Edits to a minibinder against a TACK group exonuclease

The target was an exonuclease from the TACK group.

Target sequence: MLAVVIHNIYSSVKLVEAVDVYLEFPEVDILVISKAVSSAAQSGVPEAEKKAYLRGRRVLYVPNLEDVVEVLNLDRLYMIVPKRLGKSTFDPEVIRKELVDRRIGLVFTGGDMSFTSAELSLGIPTSLGFNELLPASSLMAISLFLLYPKI

Starting binder sequence: MKYSKADKKSLKKKALETLKDDPGNLEALLLLSEIAYIDDGDDDTAETFVAILKGFGYEEEAKEVVEKAKQ

Backbone model:
Amino acid sequence: MLAVVIHNIYSSVKLVEAVDVYLEFPEVDILVISKAVSSAAQSGVPEAEKKAYLRGRRVLYVPNLEDVVEVLNLDRLYMIVPKRLGKSTFDPEVIRKELVDRRIGLVFTGGDMSFTSAELSLGIPTSLGFNELLPASSLMAISLFLLYPKI
Amino acid sequence: MKYSKADKKSLKKKALETLKDDPGNLEALLLLSEIAYIDDGDDDTAETFVAILKGFGYEEEAKEVVEKAKQ
């Protein structure tokens, strides 16, 4: 089981962009939104829920990142971070192998703020090799394309 | 209504599990909004679940939750 998580998101536009990426990958079982703030909370989350519902796809809002692990019974959480913060490198072969019999989450931060120390303890800080923090939708698209190439 | 810490955690988890498969479940959305407003004082979370209620067409129920929290 594969979950993708958008964490700490402020912009409704950026959230919907990530939802559109999610909708292109039927191999992903659920999109979770954790800790939405500002326009993302007020309009982005309702729009995401409606868009996914009409498409028969699952979107869940949870208050905190730890709720994702508890509600989905995740075995492993990969937290996508810039290169200097990564404790490992994103390895699509390892993750595909784990997905045969494990429940895996990939987490992307939606804001300028990084994960807190408590949040980082929930999973494995993992790098795609970028020096800077890229938008959540970009990191999600790259991660999912590496797992499930469209071409 | 006041919830114990253990009861709140269990009810929250169960409600979130319900929303996983039934995202428009009125009772689950109301419970999560109520817990966030009254017991936790987490207005941001409560407002997010209220926005989800409105998105599914539960505008009267959303108003009632907000009014109850304000007294």

All structures and effects on binding were predicted by a computer model, and none was measured.

Trial 1 introduced P23E into the starting design and gave a far poorer predicted binder. P23, in a binder loop, had rested against target Y53, and the variant could not be placed on the target with confidence. Glutamate may have cost the loop both its rigidity and a nonpolar surface suited to the tyrosine ring.

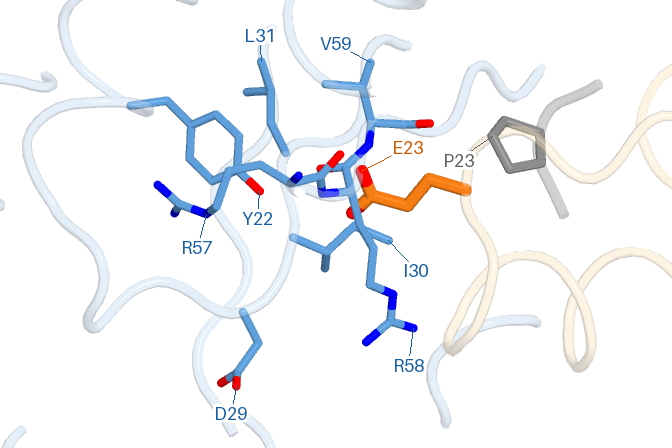
P23E is overlaid on the earlier pose near target I30, R57 and R58, with the old side chain in gray, the new one in orange and target residues in blue. These views use one predicted model apiece and draw its polar contacts as dashes; the text follows the consensus of the predictions, so the two can differ.

In trial 2, A51D made predicted binding much weaker. A51, on the binder's third helix, had fitted against Q42 and P46 of a target helix. No reliable pose emerged with aspartate, probably because this close fit left little room for a larger, charged group.

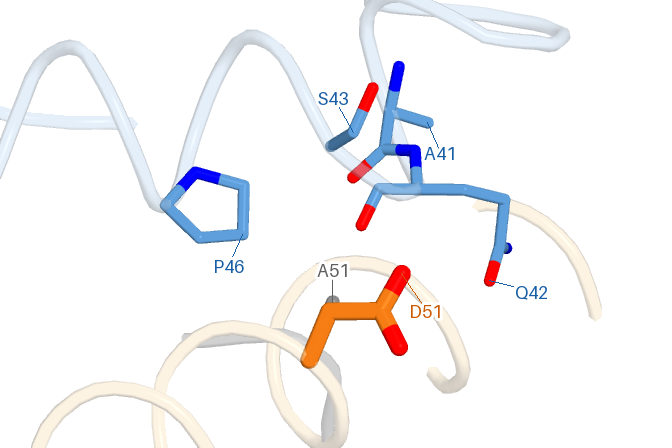
A51D is overlaid on the earlier pose beside target Q42 and P46.

The edit in trial 3, L16I, ranked far worse than the starting design. From the binder's first helix, L16 had reached target V62, D67 and V71, whereas the variant's placement was uncertain. Isoleucine is just as hydrophobic but branches nearer the backbone, which suggested that shape mattered here.

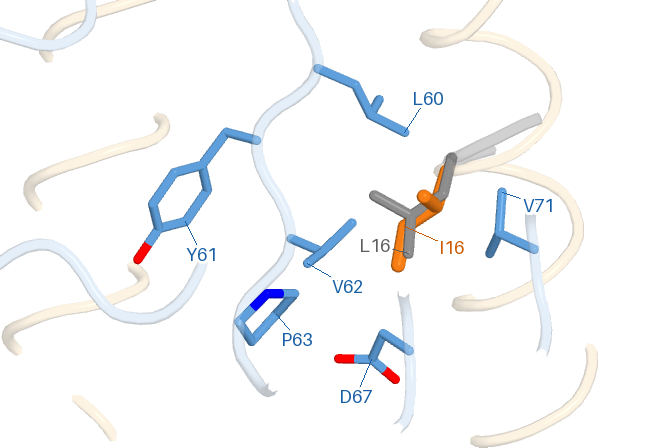
L16I is shown with target V62, D67 and V71.

Trial 4 tested D44E, which was predicted to be harmless but no improvement. D44, on the third helix, had no consistent target contact, and the longer glutamate only grazed target V37, apparently too little to matter. The starting design remained the current lead.

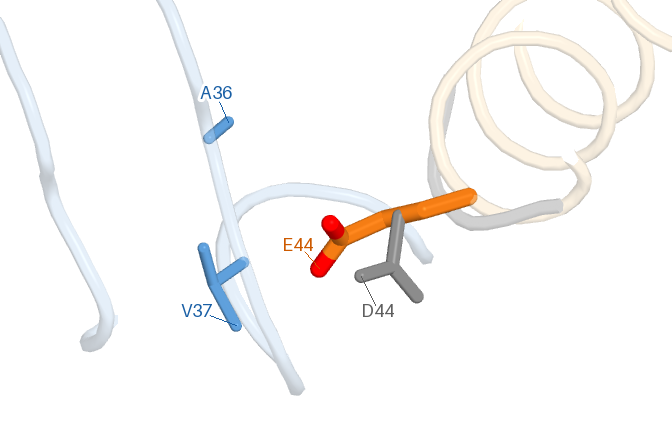
D44E is shown with target A36 and V37.

Trial 5 combined E47N and F49Y, both on the third helix, and produced a better predicted binder. Binder residue 47 only brushed target Q42 before and after. Y49 kept the contact that F49 had made with target Y61 and added a hydrogen bond to that residue's backbone. The new hydroxyl was a plausible source of the gain, although neither edit was tested alone. Both were carried forward in the new current lead.

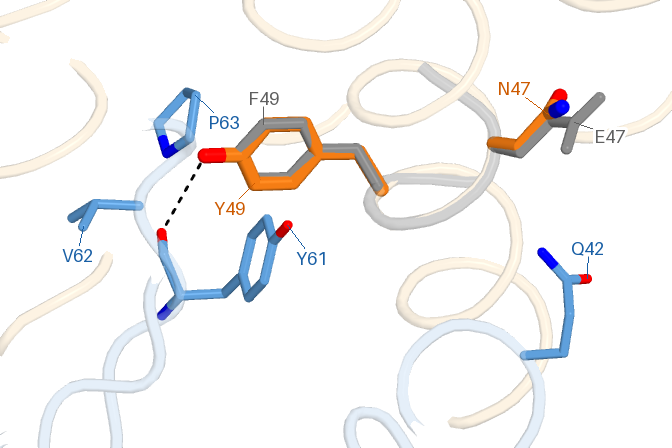
F49Y and E47N are shown with target Q42, Y61 and P63.

With L16Y and L19W in trial 6, the design ranked worse than the current lead. On the first helix, L16 had lain against target V62 and V71, while L19 had skimmed target L60. The binder now adopted a different pose, with Y16 against target I151 and W19 against target L146 and P149. The two bulky rings may have been too large, together, for the original site.

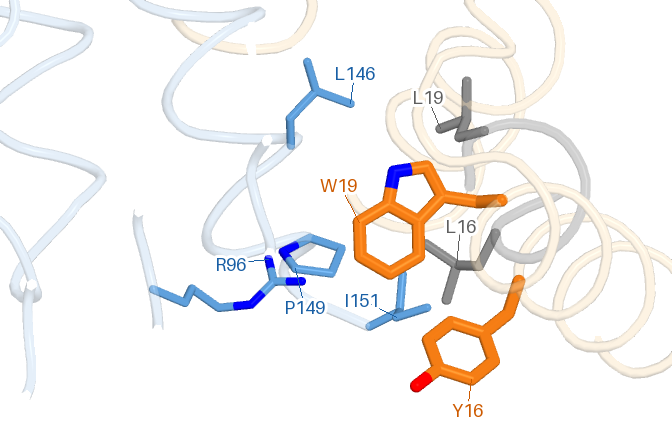
L16Y and L19W are shown near target L146, P149 and I151, with the old binder overlaid on the new pose.

Trial 7 paired T45R with Y49M and left the design much less likely to bind, by the model. On the third helix, T45 had touched target P63, and Y49 had both contacted and hydrogen-bonded to target Y61. The variant had no dependable pose. Arginine could have crowded the proline, and methionine lacked the ring and hydroxyl of tyrosine, but their effects could not be separated.

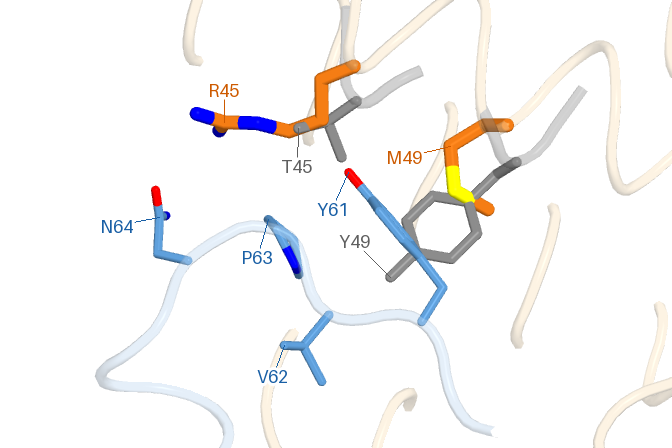
T45R and Y49M are shown with target Y61, V62 and P63.

In trial 8, K9R and G55L together were predicted to be very harmful. K9, on the first helix, had formed a salt bridge with target E70, and G55, on the third, had been in slight contact with target K50. The model found no convincing arrangement for the variant. Since arginine preserved the positive charge, added bulk in place of glycine was the more obvious suspect, though this remained an inference.

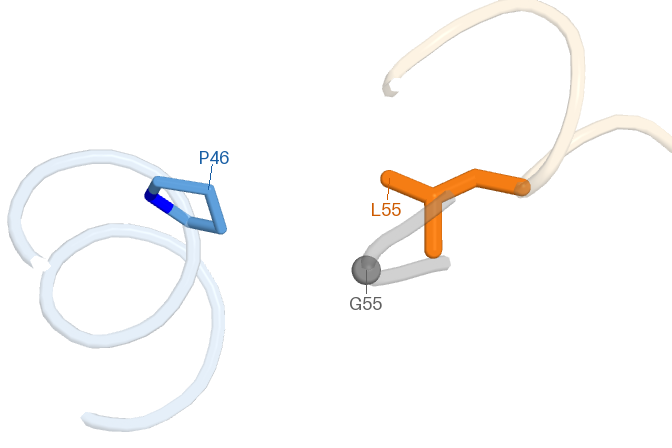
G55L is overlaid on the earlier pose beside target P46.

Trial 9 made the single edit G55R, and predicted binding was far weaker. The glycine's marginal contact with target K50 gave way to an uncertain pose. Arginine could have been repelled by that lysine, but a lack of space would account for the results with both arginine and leucine.

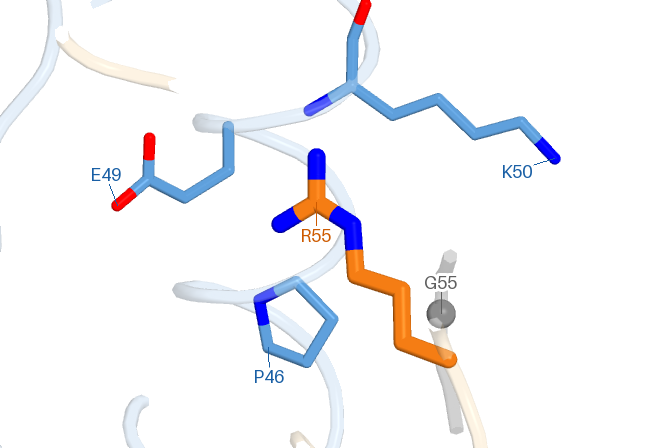
G55R is overlaid on the earlier pose near target P46, E49 and K50.

T48A, in trial 10, yielded a much poorer predicted binder than the current lead. T48, on the third helix, had nestled among target A41, V45 and Y61, and the alanine variant could not be docked reliably. In this design, the smaller side chain may have left that hydrophobic patch underfilled.

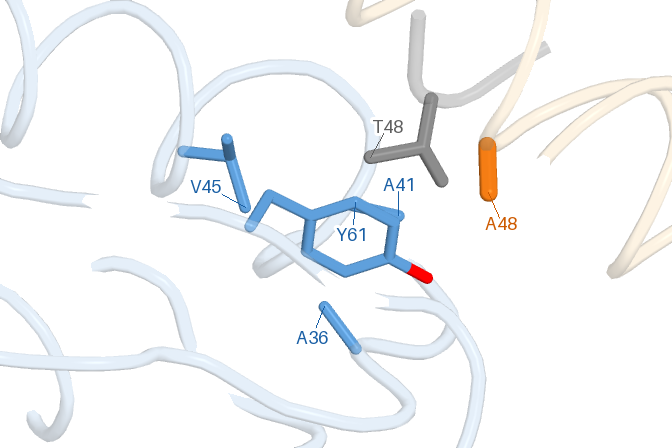
T48A is shown with target A41, V45 and Y61.

Trial 11 introduced T45D, which ranked far worse. D45 retained the threonine's contact with target P63 and gained a hydrogen bond to target Y61. Elsewhere, however, binder K20, T48 and F56 lost their contacts with target I30, A41 and E49, respectively. Holding a charge against a largely nonpolar surface may have cost more than the hydrogen bond returned.

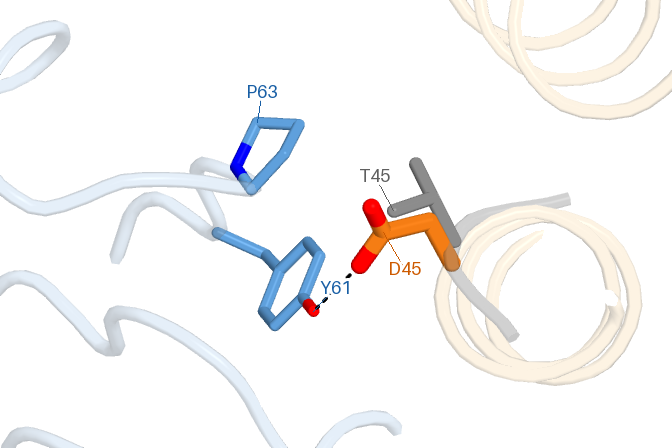
T45D is shown with target Y61 and P63.

In trial 12, K20Y made the design far less likely to bind, by the model. K20, on the first helix, had leaned on target I30, and tyrosine kept that contact while also reaching target R58 and L72. These contacts did not explain the decline, and showed that touching more of the target did not ensure a better prediction.

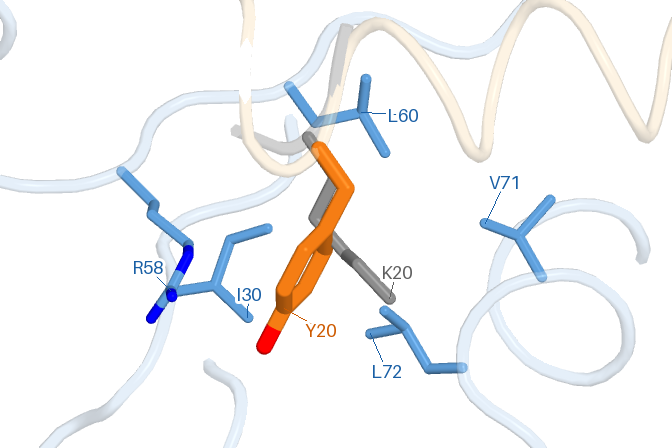
K20Y is shown with target I30, R58 and L72.

Trial 13 brought together P23K and Y49H, and predicted binding became much weaker. The current lead had set its loop residue P23 against target Y53 and Y49 against target Y61, but the variant's position was unresolved. Lysine, like glutamate earlier, removed the proline's constraint on the loop, and histidine was probably too short to reproduce the tyrosine's hydrogen bond. Either edit could have been responsible.

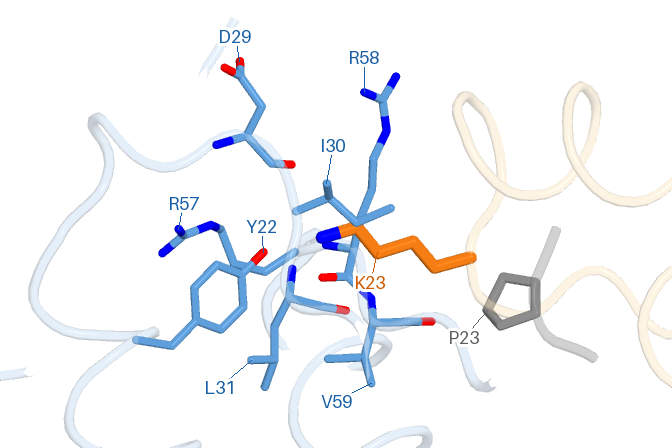
P23K is overlaid on the earlier pose near target I30, R57 and R58.

The edit in trial 14, T45S, was predicted to be helpful. S45 stayed against target P63 and added both close contact and a hydrogen bond with target Y61. Binder K13 also came to touch target E70, and binder D44 reached target V37. Serine thus bonded to the same residue as aspartate had, but without a charge, and shedding threonine's methyl group may have let the helix sit closer. This variant became the current lead.

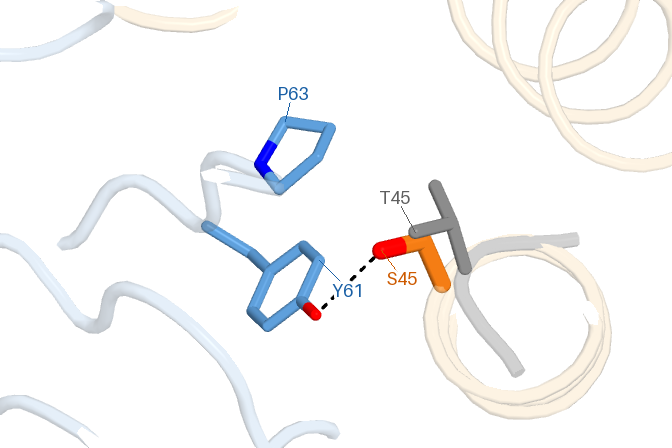
T45S is shown with target Y61 and P63.

Trial 15 combined K20A and N25E and ranked far worse. K20 had been in contact with target I30, while the binder's loop residue N25 had no regular partner on the target. No trustworthy pose was obtained. Alanine was probably too short to reach I30, but the new negative charge in the loop could also have contributed.

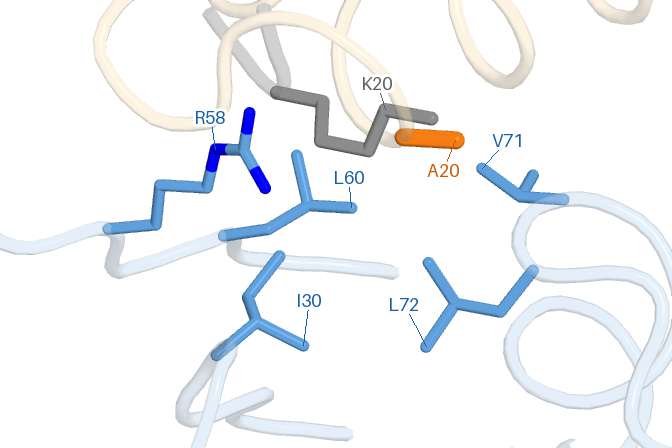
K20A is overlaid on the earlier pose near target I30, R58 and L60.

Trial 16 applied T48A to the current lead, which now carried S45, and gave a better predicted binder. A48 met the same target residues as threonine had: A41, V45 and Y61. Binder D44 gained a hydrogen bond to the backbone of target S38, binder I52 reached target E49, and binder F56 met target Y53, while binder K13 lost its contact with target E70. The same edit had been predicted to be very harmful in trial 10, when the only difference was threonine at binder position 45. Small side chains at both positions, a helical turn apart, may have allowed a closer fit that alanine alone could not achieve. The edit was kept.

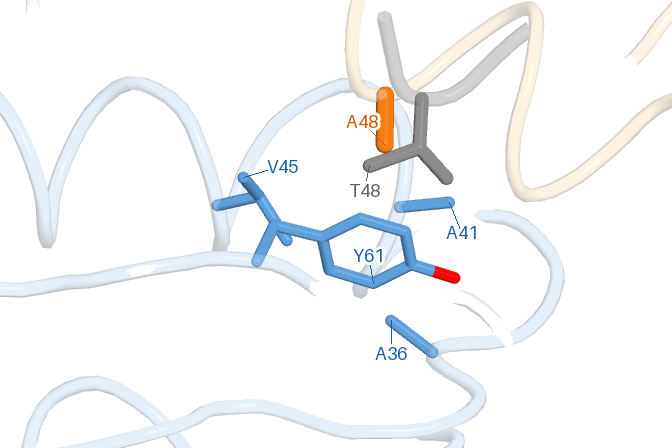
T48A is shown with target A36, A41, V45 and Y61.

The best design overall carried T45S, E47N, T48A and F49Y. It ranked far better than the starting design, and its interface was predicted with confidence.

Final binder sequence: MKYSKADKKSLKKKALETLKDDPGNLEALLLLSEIAYIDDGDDDSANAYVAILKGFGYEEEAKEVVEKAKQ

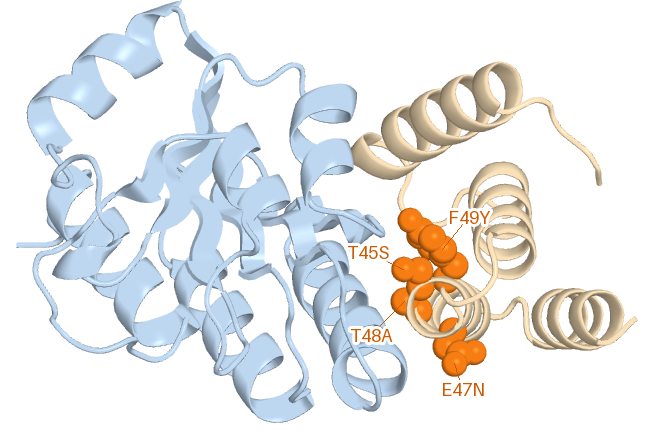
The whole final complex is shown with the target in pale blue, the binder in pale orange and side chains that differ from the start as orange spheres.

Overall, the predictions favored a binder whose third helix fitted closely over target Y61 and the helix bearing target A41, V45 and P46. On the binder, this meant a small, neutral hydrogen-bonding serine at 45, alanine at 48 provided that serine was present, and alanine at 51 and glycine at 55 left small. Tyrosine at 49, introduced together with N47, supplied a ring and a hydrogen bond to the target backbone. Binder D44, I52 and F56 extended this face, although position 44 tolerated glutamate in the starting design and the other two were never varied.

In the rest of the binder, the predictions favored keeping leucine at 16 against target V62 and V71, lysine at 20 against target I30, and proline at 23 against target Y53. Salt bridges joined binder K9, K12 and D21 to target E70, D67 and R58, respectively, but their individual value was not isolated. The model disfavored designs with charged side chains at binder positions 23, 45 or 51, bulk at 55, an isoleucine at 16, or aromatic rings at 20 or at 16 and 19 together.